Designing an antibody against a T9SS type A sorting domain from Phaeodactylibacter

The target is a T9SS type A sorting domain-containing protein from the bacterium Phaeodactylibacter, and the sequence used here may be only one of its domains. Domains of this family typically mark proteins for export through the type IX secretion system.

Target sequence: EPGTPPQLALFPNPARDFINFELRGARPAPDGVFRILDAQGRLLQSIPAREAPGTVVVPVQDWAAGAYVVQYLEGGQLRAAEQFLKVE

The binder is an antibody Fv, the paired variable domains VH and VL. Residues are numbered sequentially along each chain, not by an antibody numbering scheme.

Starting binder: VH: EVQLVESGGGLVQPGGSLRLSCVASGLTVDDWEMSWVRQAPGKGLEWVSAILAGEEFTYYSDSVKGRFTISRDSSMNTLYLQMDSLRVEDTAVYFCARENLLLSKSTGTFRDLLDYWGQGTLVTVSS VL: QSVVTQPPSVSAAPGQKVTISCSGGSFDDDDVYVSWYQQLPGTAPKLLIYDDSERPSGIPDRFSGSKSGTSATLDITGLQTGDEADYYCGTYDESSNRWVFGGGTKLTVL

The two are predicted to dock like this:
């Protein structure tokens, strides 16, 4: 049976004070990492998946309004990515 | 202003070693994915290696894997390429470059690109 | 399989238009996007076009890019002698986490 590729769910989108995200379709690998980047690719936060077995909650109230991306990597390989919009 | 300045190139015999440096200003190397790209004399661009922002995940082309090591030093804001077991075909100008991951306005998805490049440092491997 | 091909050279007179092609079997994939780099003689490459057609700040609009199917193009209008350079297309291959560049196209302005 073919495996389902992992997917990131981000909410709310747009985000104001918090962004929540979780991996769906697969459990995070022990060497997995979640990364949040700004729209120009600067790393803002890196969260080991072993510290985030379910929904991750990140405060974003102090972040500039604009687009952001959340990535999920396993062993340095990009497995899923999704974007959210931060509003004032 | 972003500047990337490579150094450490030179003439070396096959089987020798060199360490290249890329000193950054106007950006913090820990915050960005950084790459080395090389260009043999009279030839095109060949990607060599990359290191991810914030993590020590590294990537290598098949031609250098096992012989080259990319790294960085946060205190010196410097990217390195340690080159061991050098071969004549490693002769090239070596550039460091910053990779961006940009959100495309037209499709709403993310794009990789190399937006800042250094001027390069020449490595010549010859007996 | 992910070979990226460019013609080795093109030429045109000052003031004219030139088109530089770039082909790759993966270019019709939704996750594959093309950037273009200009390398003037004796200098480092410089980003010219990204996301198939977007210009970074400071690049004049006489440079334009497009992608359709397995082909990408860079158009340069109003050619100037200072445009004489090597031009590379490139893409990031997510399956192997590496960049792939075309072989480069030498533009001669006659």
């Amino acid at each position: 049976e073919p495996g389902t590729p992992p997917q990131l769910a981000l909410f709310p989108n747009p985000a104001r004070d918090f962004i929540n995200f979780e991996l769906r379709g697969a459990r995070p690998a022990p060497d997995g990492v979640f990364r949040i980047l700004d729209a120009q690719g600067r790393l803002l936060q890196s969260i080991p998946a072993r510290e985030a077995p379910g929904t991750v909650v990140v405060p974003v109230q102090d972040w500039a309004a604009g687009a952001y991306v959340v990535q999920y990597l396993e062993g340095g390989q990009l497995r899923a990515a999704e974007q959210f919009l931060k509003v004032e | 202003e972003v500047q990337l300045v490579e150094s450490g190139g030179g003439l070396v015999q096959p089987g020798g070693s060199l360490r290249l440096s890329c000193v950054a200003s106007g950006l913090t190397v820990d915050d960005w994915e950084m790459s080395w790209v090389r260009q043999a004399p009279g030839k095109g661009l060949e990607w060599v290696s990359a290191i991810l922002a914030g993590e020590e995940f590294t990537y290598y082309s098949d031609s250098v894997k096992g012989r080259f090591t990319i790294s960085r030093d946060s205190s010196m804001n410097t990217l390195y390429l340690q080159m061991d077991s050098l071969r004549v075909e490693d002769t090239a100008v070596y550039f460091c470059a910053r990779e961006n991951l940009l959100l495309s306005k037209s499709t709403g998805t993310f794009r990789d690109l190399l937006d800042y490049w250094g001027q390069g440092t020449l490595v010549t491997v010859s007996s | 399989q992910s070979v990226v091909t460019q013609p080795p050279s093109v030429s045109a007179a000052p003031g004219q238009k030139v088109t530089i092609s770039c082909s790759g079997g993966s270019f019709d994939d939704d996750d594959v996007y093309v950037s273009w780099y200009q390398q003037l003689p004796g200098t480092a490459p410089k980003l010219l076009i990204y996301d198939d057609s977007e210009r970074p700040s400071g690049i004049p609009d006489r440079f334009s890019g497009s992608k359709s199917g397995t082909s990408a193009t860079l158009d340069i209008t109003g050619l100037q002698t200072g445009d004489e350079a090597d031009y590379y297309c490139g893409t990031y291959d997510e399956s192997s986490n590496r960049w792939v560049f075309g072989g480069g196209t030498k533009l001669t302005v006659l």

Every structure and every outcome below comes from computer prediction; no binding has been measured in the laboratory.

The site on the target combines strands and loops. The strands offer apolar side chains such as Val33, Leu37, Ala67, Val69 and Leu73, mixed with polar ones such as Ser46, Gln71 and Gln83. One loop runs from Asp38 to Leu43 and includes the positively charged Arg42; another holds Gly75 and Gly76, which have no side chains to grip. In the starting model, VH does most of the work. Asp31 and Trp32 in CDR-H1 meet the Arg42 loop, CDR-H2 reaches Arg35, Ser46 and the glycine pair, and CDR-H3 lies along Val69 and Gln83.

1. The first candidate puts aspartate in place of VH Phe57. This CDR-H2 residue rests its aromatic ring against target Gly75 and Gly76. The calculation disfavors the mutation, and the starting design remains the running best. The model gives no reliable placement for the new side chain, so its contacts can't be read. A likely reason is the loss of a broad apolar ring: aspartate is small and charged, and the glycines offer no charge to pair with it.

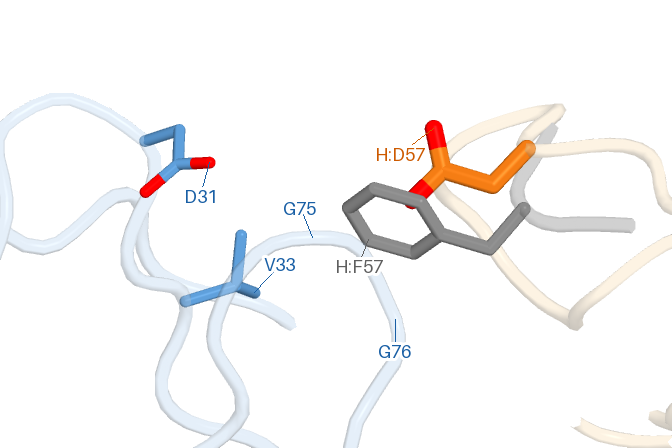
VH aspartate in place of Phe57, with the old side chain in gray, the new one in orange and target residues Asp31, Val33, Gly75 and Gly76 in blue. In every panel, a dashed line is a polar contact in that particular model; the text counts only contacts that most of the models share.

2. Four mutations arrive together: threonine in place of VH Leu52, tryptophan in place of VH Ala53, serine in place of VH Asn100 and threonine in place of VL Asn97. Ala53 matters most in the model, with a backbone hydrogen bond to target Arg35 and packing against Leu43. Leu52 lightly contacts Arg35, Leu73 and Gly76, Asn100 brushes Gln40 and Gly41, and Asn97 brushes Gly76 and Gln77. The candidate scores below the running best, which stands. Its pose is too uncertain to show new contacts. Tryptophan's bulk at a close-packed alanine position is one possible cause, but the four effects can't be separated.

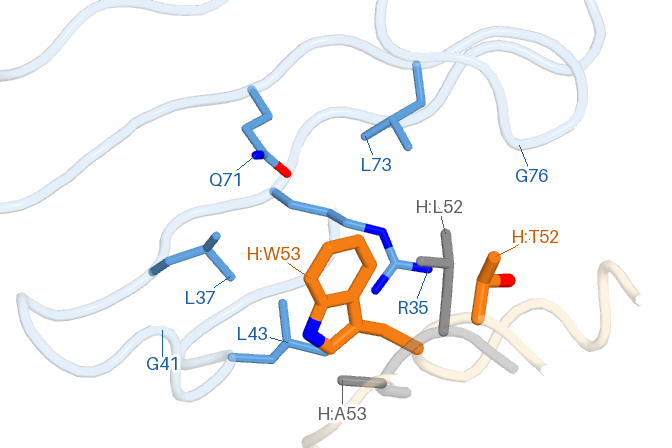
VH tryptophan in place of Ala53 and threonine in place of Leu52, near target Arg35, Leu37, Gly41, Leu43, Gln71, Leu73 and Gly76.

3. Here lysine takes the place of VH Glu55, and arginine that of VH Gly108. Glu55, in CDR-H2, hydrogen bonds to target Ser46; Gly108, in CDR-H3, makes a backbone hydrogen bond to Gln83. Predicted binding is weaker, and the running best is unchanged. Without a trustworthy pose, the fate of either bond is unknown. Both mutations add a long, positively charged side chain, which may fit poorly where a short acid and a bare glycine sat before, though the pair doesn't reveal which change costs more.

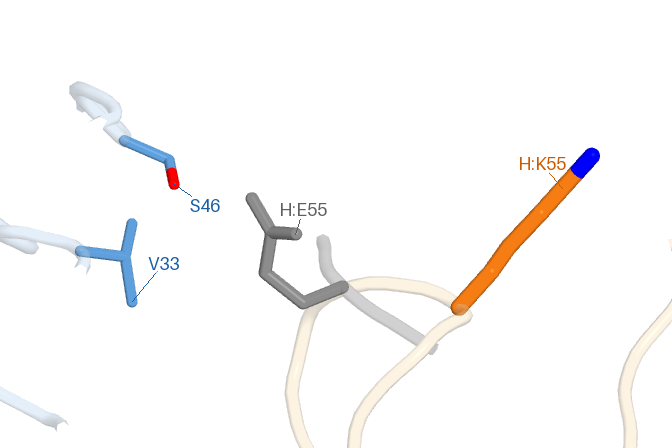
VH lysine in place of Glu55, laid onto the earlier design's pose, near target Val33 and Ser46.

4. A single mutation puts glutamate in place of VH Leu103. This CDR-H3 leucine makes only light contact with target Ala39, Ala67 and Gln83. The candidate ranks lower than the running best, which is kept. The new side chain can't be placed with confidence. A charged group may be unwelcome beside the two apolar alanines, at least in this version of the binder.

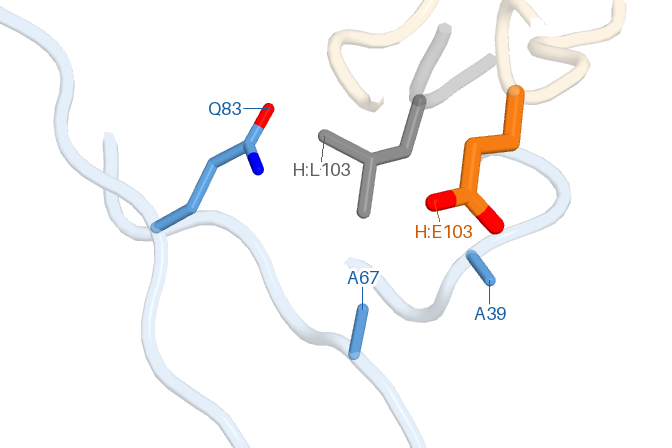
VH glutamate in place of Leu103, near target Ala39, Ala67 and Gln83.

5. This candidate carries threonine in place of VH Asp31, leucine in place of VH Phe57, threonine in place of VH Leu103 and alanine in place of VL Ser95. Asp31 has the richest role, with a salt bridge to target Arg42, packing on the same residue and a backbone-to-backbone hydrogen bond with Leu43. Phe57 covers Gly75 and Gly76, Leu103 skims Ala39, Ala67 and Gln83, and Ser95 grazes Gln77. The set is expected to be a weaker binder, so the running best holds. No new contacts can be assigned reliably. Threonine has no charge with which to keep the salt bridge, a plausible part of the loss, but the blame can't be divided among four changes.

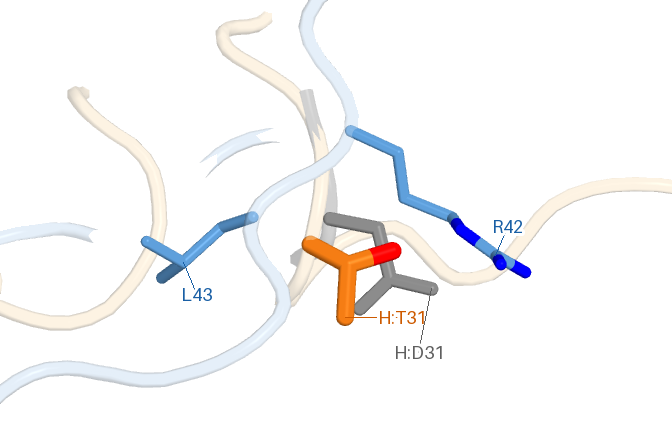
VH threonine in place of Asp31, near target Arg42 and Leu43.

6. Isoleucine replaces VH Glu55, and arginine replaces VH Phe110. Glu55 holds its hydrogen bond to target Ser46, while Phe110, in CDR-H3, packs against Val69 and Gln83. The calculation disfavors the pair, and the running best stays in place. The predicted pose is again too unsure to interpret. Isoleucine's side chain can't hydrogen bond to Ser46, and arginine brings charge to a spot where an aromatic ring met apolar Val69. Either could explain the result.

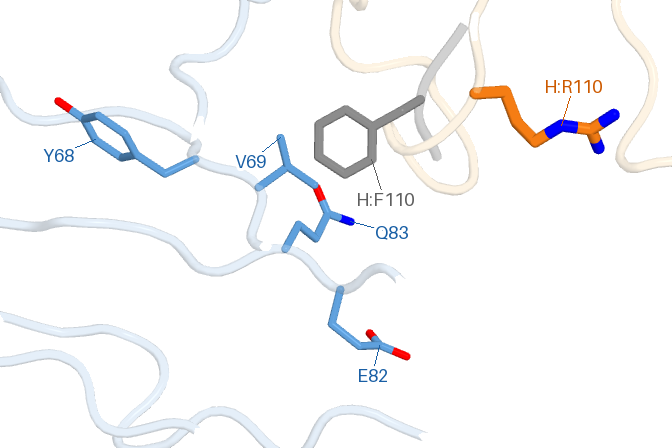
VH arginine in place of Phe110, laid onto the earlier design's pose, near target Tyr68, Val69, Glu82 and Gln83.

7. Tyrosine in place of VH Trp32 is the only mutation here. The tryptophan, in CDR-H1, packs across target Gln40, Gly41 and Arg42. The candidate scores level with the running best and doesn't replace it. Tyrosine still packs on Gly41 and Arg42 but gives up Gln40. Both side chains are aromatic, which probably explains why the smaller one serves about as well.

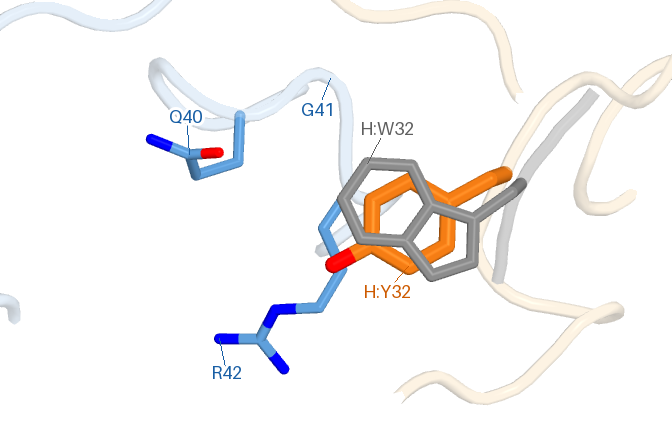
VH tyrosine in place of Trp32, near target Gln40, Gly41 and Arg42.

8. Two VH mutations are paired: glutamate in place of Asp31 and serine in place of Asn100. Asp31 makes the salt bridge to target Arg42 and the backbone bond with Leu43, while Asn100 lightly touches Gln40 and Gly41. Predicted binding is far stronger, and this candidate becomes the running best. Glu31 keeps every listed contact of Asp31, and Ser100 retains only a slight touch on Gln40. The contact list therefore doesn't explain so large a gain. Glutamate's extra length may suit Arg42 better, but the pairing leaves that unproven.

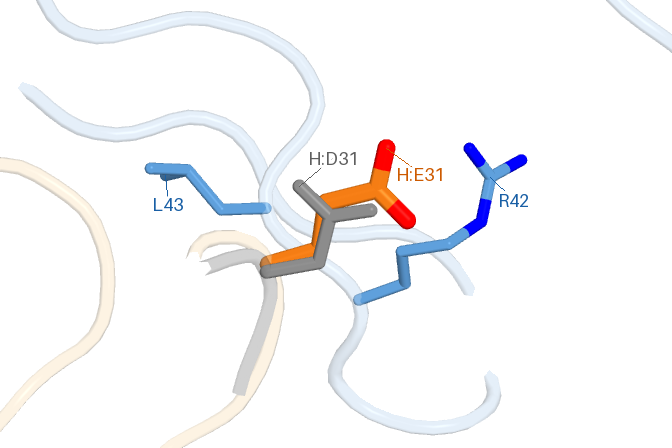
VH glutamate in place of Asp31, near target Arg42 and Leu43.

9. Phenylalanine now stands in place of VH Asp112, a CDR-H3 residue with no steady contact to the target. The candidate ranks below the running best, which carries on unchanged. Phe112 reaches the target only to graze Gln71. A large apolar ring probably gains little from so slight a contact with a polar side chain.

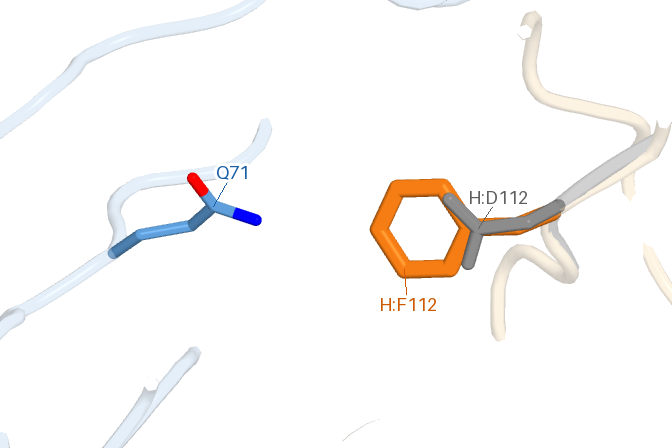
VH phenylalanine in place of Asp112, near target Gln71.

10. Glutamate in place of VH Leu103 returns, this time on the background with Glu31 and Ser100. In this running best, Leu103 brushes only target Gln83. The candidate scores above it and takes over as the running best. Glu103 itself has no steady target contact. Elsewhere, VL Glu94 now packs on Leu78, while VH Ala53 loses its backbone hydrogen bond to Arg35. With the alanines no longer in contact, there may be less apolar packing to sacrifice, but the contacts don't fully account for the improvement.

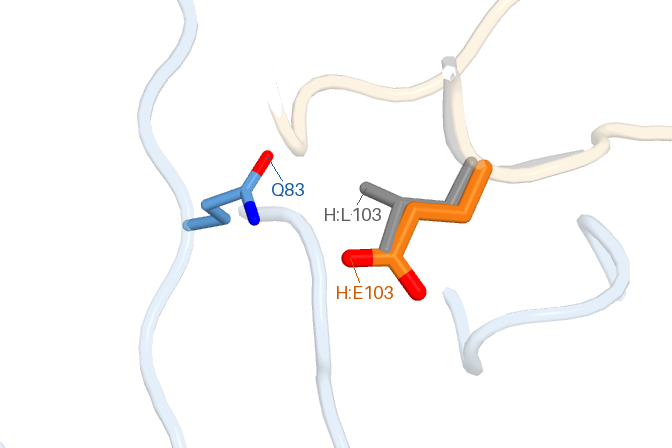
VH glutamate in place of Leu103 on the newer background, near target Gln83.

11. The next mutation is leucine in place of VH Met34, a CDR-H1 residue that doesn't steadily touch the target. The calculation favors it, and the candidate becomes the running best. Leu34 makes no steady contact either. Any benefit is presumably indirect, perhaps through packing within the antibody, but the contacts offer no explanation.

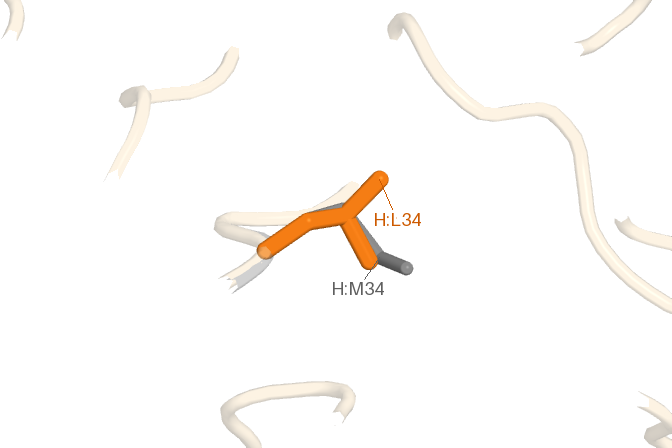
VH leucine in place of Met34, with no target residue close enough to be drawn.

12. Alanine takes the place of VL Tyr92, in CDR-L3, which has no steady contact with the target. The two designs rank about equally, and the running best is retained. Ala92 also stays clear of the target. Removing a large side chain that wasn't engaged would be expected to change little at the interface.

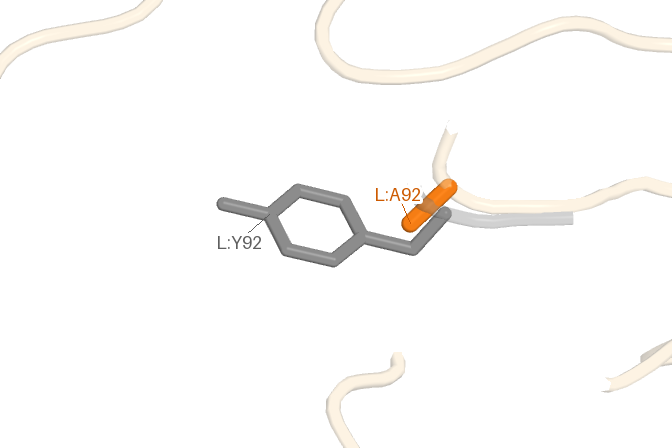
VL alanine in place of Tyr92, with no target residue close enough to be drawn.

13. Arginine stands in place of VH Tyr59. From CDR-H2, the tyrosine side chain hydrogen bonds to the backbone of target Gly76 and also packs on that glycine. The candidate is expected to be a weaker binder, and the running best survives. Arg59 keeps the hydrogen bond but loses the packing. This suggests that the aromatic ring contributes something the bond alone doesn't replace.

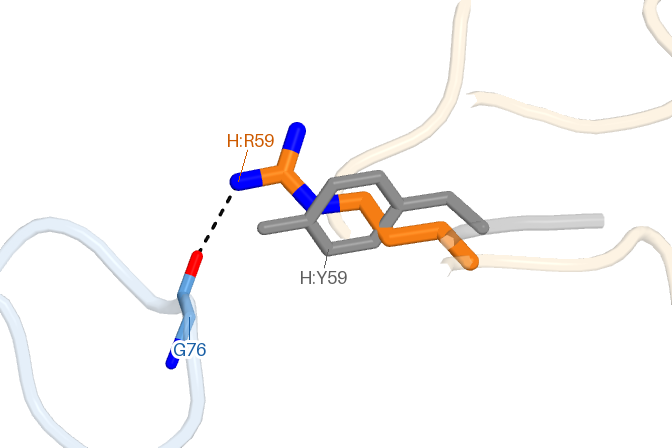
VH arginine in place of Tyr59, near target Gly76.

14. Threonine replaces VH Glu33, a CDR-H1 residue without steady target contact. The result is essentially a tie, so the running best isn't replaced. Thr33 lightly touches target Arg35, and VL Asn97 gains a hydrogen bond to Gln77, but VH Glu55 no longer packs on Val33. These small gains and losses may roughly cancel.

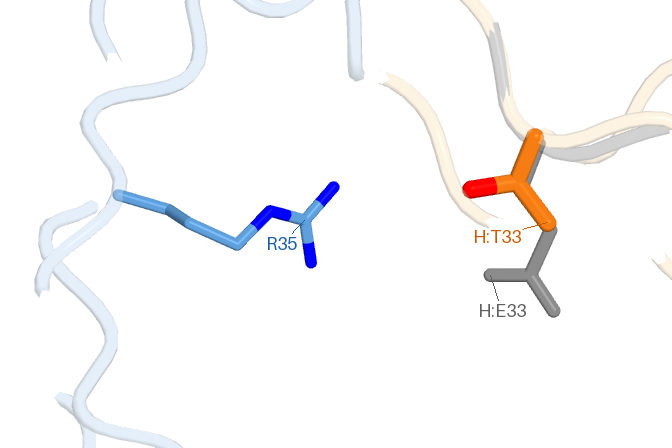
VH threonine in place of Glu33, near target Arg35.

15. Threonine in place of VH Glu33 appears again, joined by isoleucine in place of VH Thr109, phenylalanine in place of VH Asp112 and glutamine in place of VL Asn97. Before the change, Glu33 and Asp112 make no steady contact, Thr109 brushes target Gln83, and Asn97 brushes Gly76 and Gln77. The combination scores above the running best and succeeds it. Phe112 now packs on Leu37, Thr33 touches Arg35, Ile109 still skims Gln83, and Gln97 lightly meets Gly76 and Leu78. VH Leu101 also gains packing on Leu37 and Val69, and Ala53 regains its backbone bond to Arg35. In exchange, Glu55 loses Val33 and Phe110 loses its packing on Gln83. Added apolar contact around Leu37 is a reasonable explanation, though no single mutation can claim the gain.

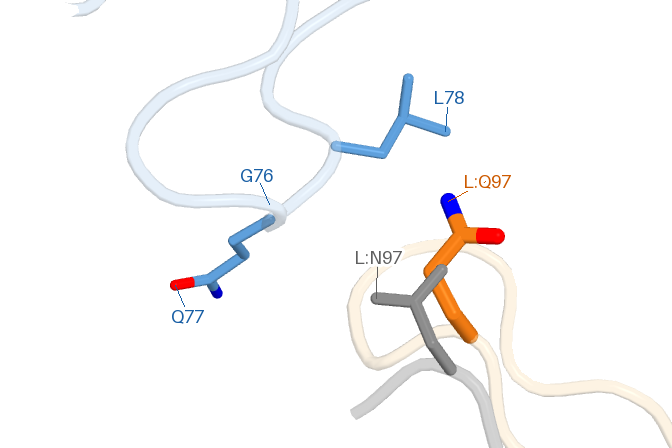
VL glutamine in place of Asn97, near target Gly76, Gln77 and Leu78.

16. Four VH mutations come next: serine in place of Gly54, leucine in place of Tyr59, alanine in place of Gly108 and methionine in place of Phe112. Gly54 lightly touches target Leu43, Tyr59 bonds to and packs on Gly76, Gly108 makes its backbone bond to Gln83, and Phe112 packs on Leu37. The candidate ranks lower, leaving the running best as it was. Leu59 and Met112 have no steady contact, while Ala108 keeps the backbone bond and Ser54 brushes Leu43 and Ser46. Leu52, Ala53 and Glu55 also lose their contacts with Arg35, Arg35 and Ser46, respectively. Phe57 gains Leu73, Phe110 regains Gln83, and VL Gln97 bonds to the backbone of Gly76. Losing two aromatic contacts probably outweighs these gains, but the mutations aren't separated.

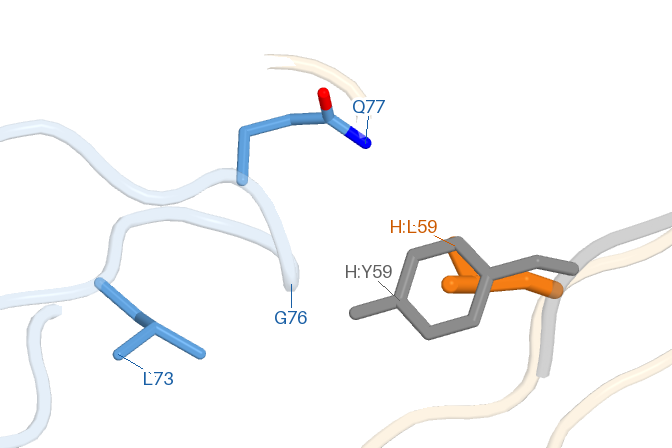
VH leucine in place of Tyr59, near target Leu73, Gly76 and Gln77.

17. Threonine in place of VH Gly54 is combined with proline in place of VH Gly108. Gly54 makes its light contact with target Leu43, and Gly108 its backbone hydrogen bond to Gln83. Predicted binding is far weaker, and the running best is untouched. Pro108 only grazes Gln83 and the bond is gone; Thr54 brushes Leu43 and Ser46. Leu52 and Ala53 also lose their contacts with Arg35. Proline is rigid and poorly suited to backbone hydrogen bonding, a likely contributor, although Thr54 may share the cost.

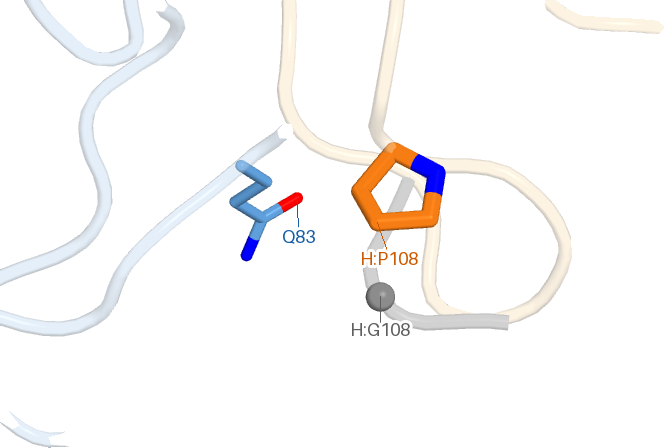
VH proline in place of Gly108, with the old binder laid onto the new pose, near target Gln83.

18. Tryptophan replaces VH Phe57, and asparagine returns in place of VH Ser100. Phe57 packs on target Gly75 and Gly76, while Ser100 barely reaches Gln40. The calculation finds little to choose between this candidate and the running best, which is kept. Trp57 covers the same two glycines, and Asn100 has the same faint touch on Gln40. Exchanging one aromatic ring for another seems to preserve what matters here.

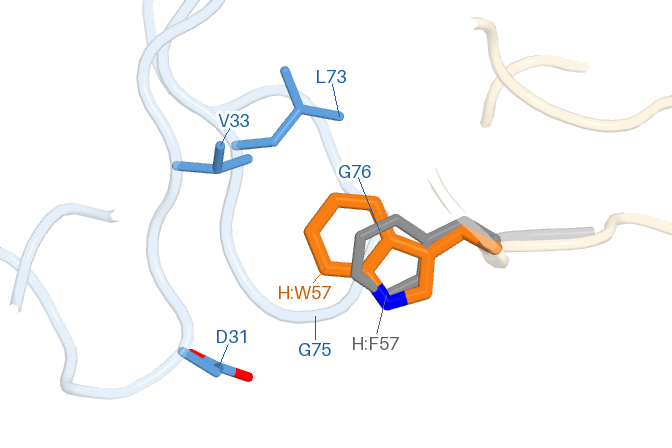
VH tryptophan in place of Phe57, near target Asp31, Val33, Leu73, Gly75 and Gly76.

The overall best is the candidate from paragraph 15. It differs from the start by glutamate at VH 31, threonine at 33, leucine at 34, serine at 100, glutamate at 103, isoleucine at 109, phenylalanine at 112 and glutamine at VL 97. It ranks far above the starting design, and its interface is predicted with confidence.

Final binder: VH: EVQLVESGGGLVQPGGSLRLSCVASGLTVDEWTLSWVRQAPGKGLEWVSAILAGEEFTYYSDSVKGRFTISRDSSMNTLYLQMDSLRVEDTAVYFCARESLLESKSTGIFRFLLDYWGQGTLVTVSS VL: QSVVTQPPSVSAAPGQKVTISCSGGSFDDDDVYVSWYQQLPGTAPKLLIYDDSERPSGIPDRFSGSKSGTSATLDITGLQTGDEADYYCGTYDESSQRWVFGGGTKLTVL

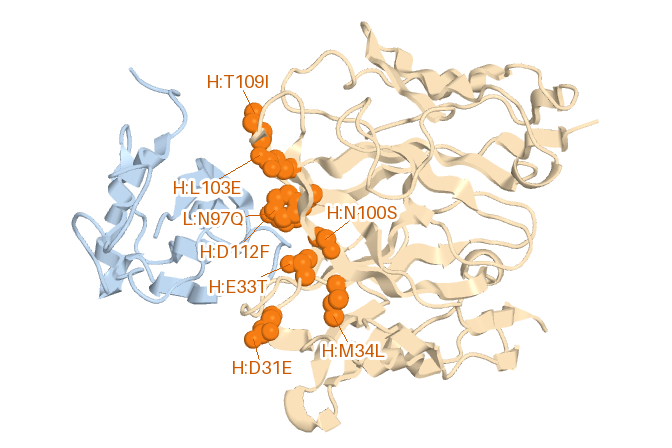
The whole final complex, with the target in pale blue, the binder in pale orange and the side chains that differ from the start as orange spheres.

What this target wants from a binder

The predictions favor a VH-led interface. At VH 31, an acid suits target Arg42: glutamate belongs to the strongest step, while threonine appears only in a disfavored group. At 32, an aromatic residue is enough, since tyrosine and tryptophan score alike.

In CDR-H2, the glycine pair, Gly75 and Gly76, calls for aromatic residues. Position 57 accepts phenylalanine or tryptophan but not aspartate, and leucine fares poorly in a group. At 59, tyrosine both bonds and packs; arginine keeps only the bond and ranks lower. Small Ala53 and acidic Glu55 look worth keeping for Arg35 and Ser46, though their replacements were tested only in combinations. The same caution applies to Gly54.

In CDR-H3, apolar side chains at 101, 110 and 112 cover Leu37, Ala67 and Val69 in the final model. Leu101 was never varied, and Phe112 is favored only alongside other mutations, having scored lower alone on an earlier background. Gly108 supports a backbone bond to Gln83, so proline is best avoided there, as, more tentatively, is arginine. Position 103 shows that context matters: glutamate is disfavored at first and favored later.

VL plays a smaller part, mainly through a backbone bond between Ser95 and target Leu78, and Tyr92 can become alanine at little predicted cost. Overall, the predictions favor keeping the acid opposite Arg42, the aromatic cover over the glycines and the apolar CDR-H3 contacts, and avoiding charge or lost ring surface where those contacts form.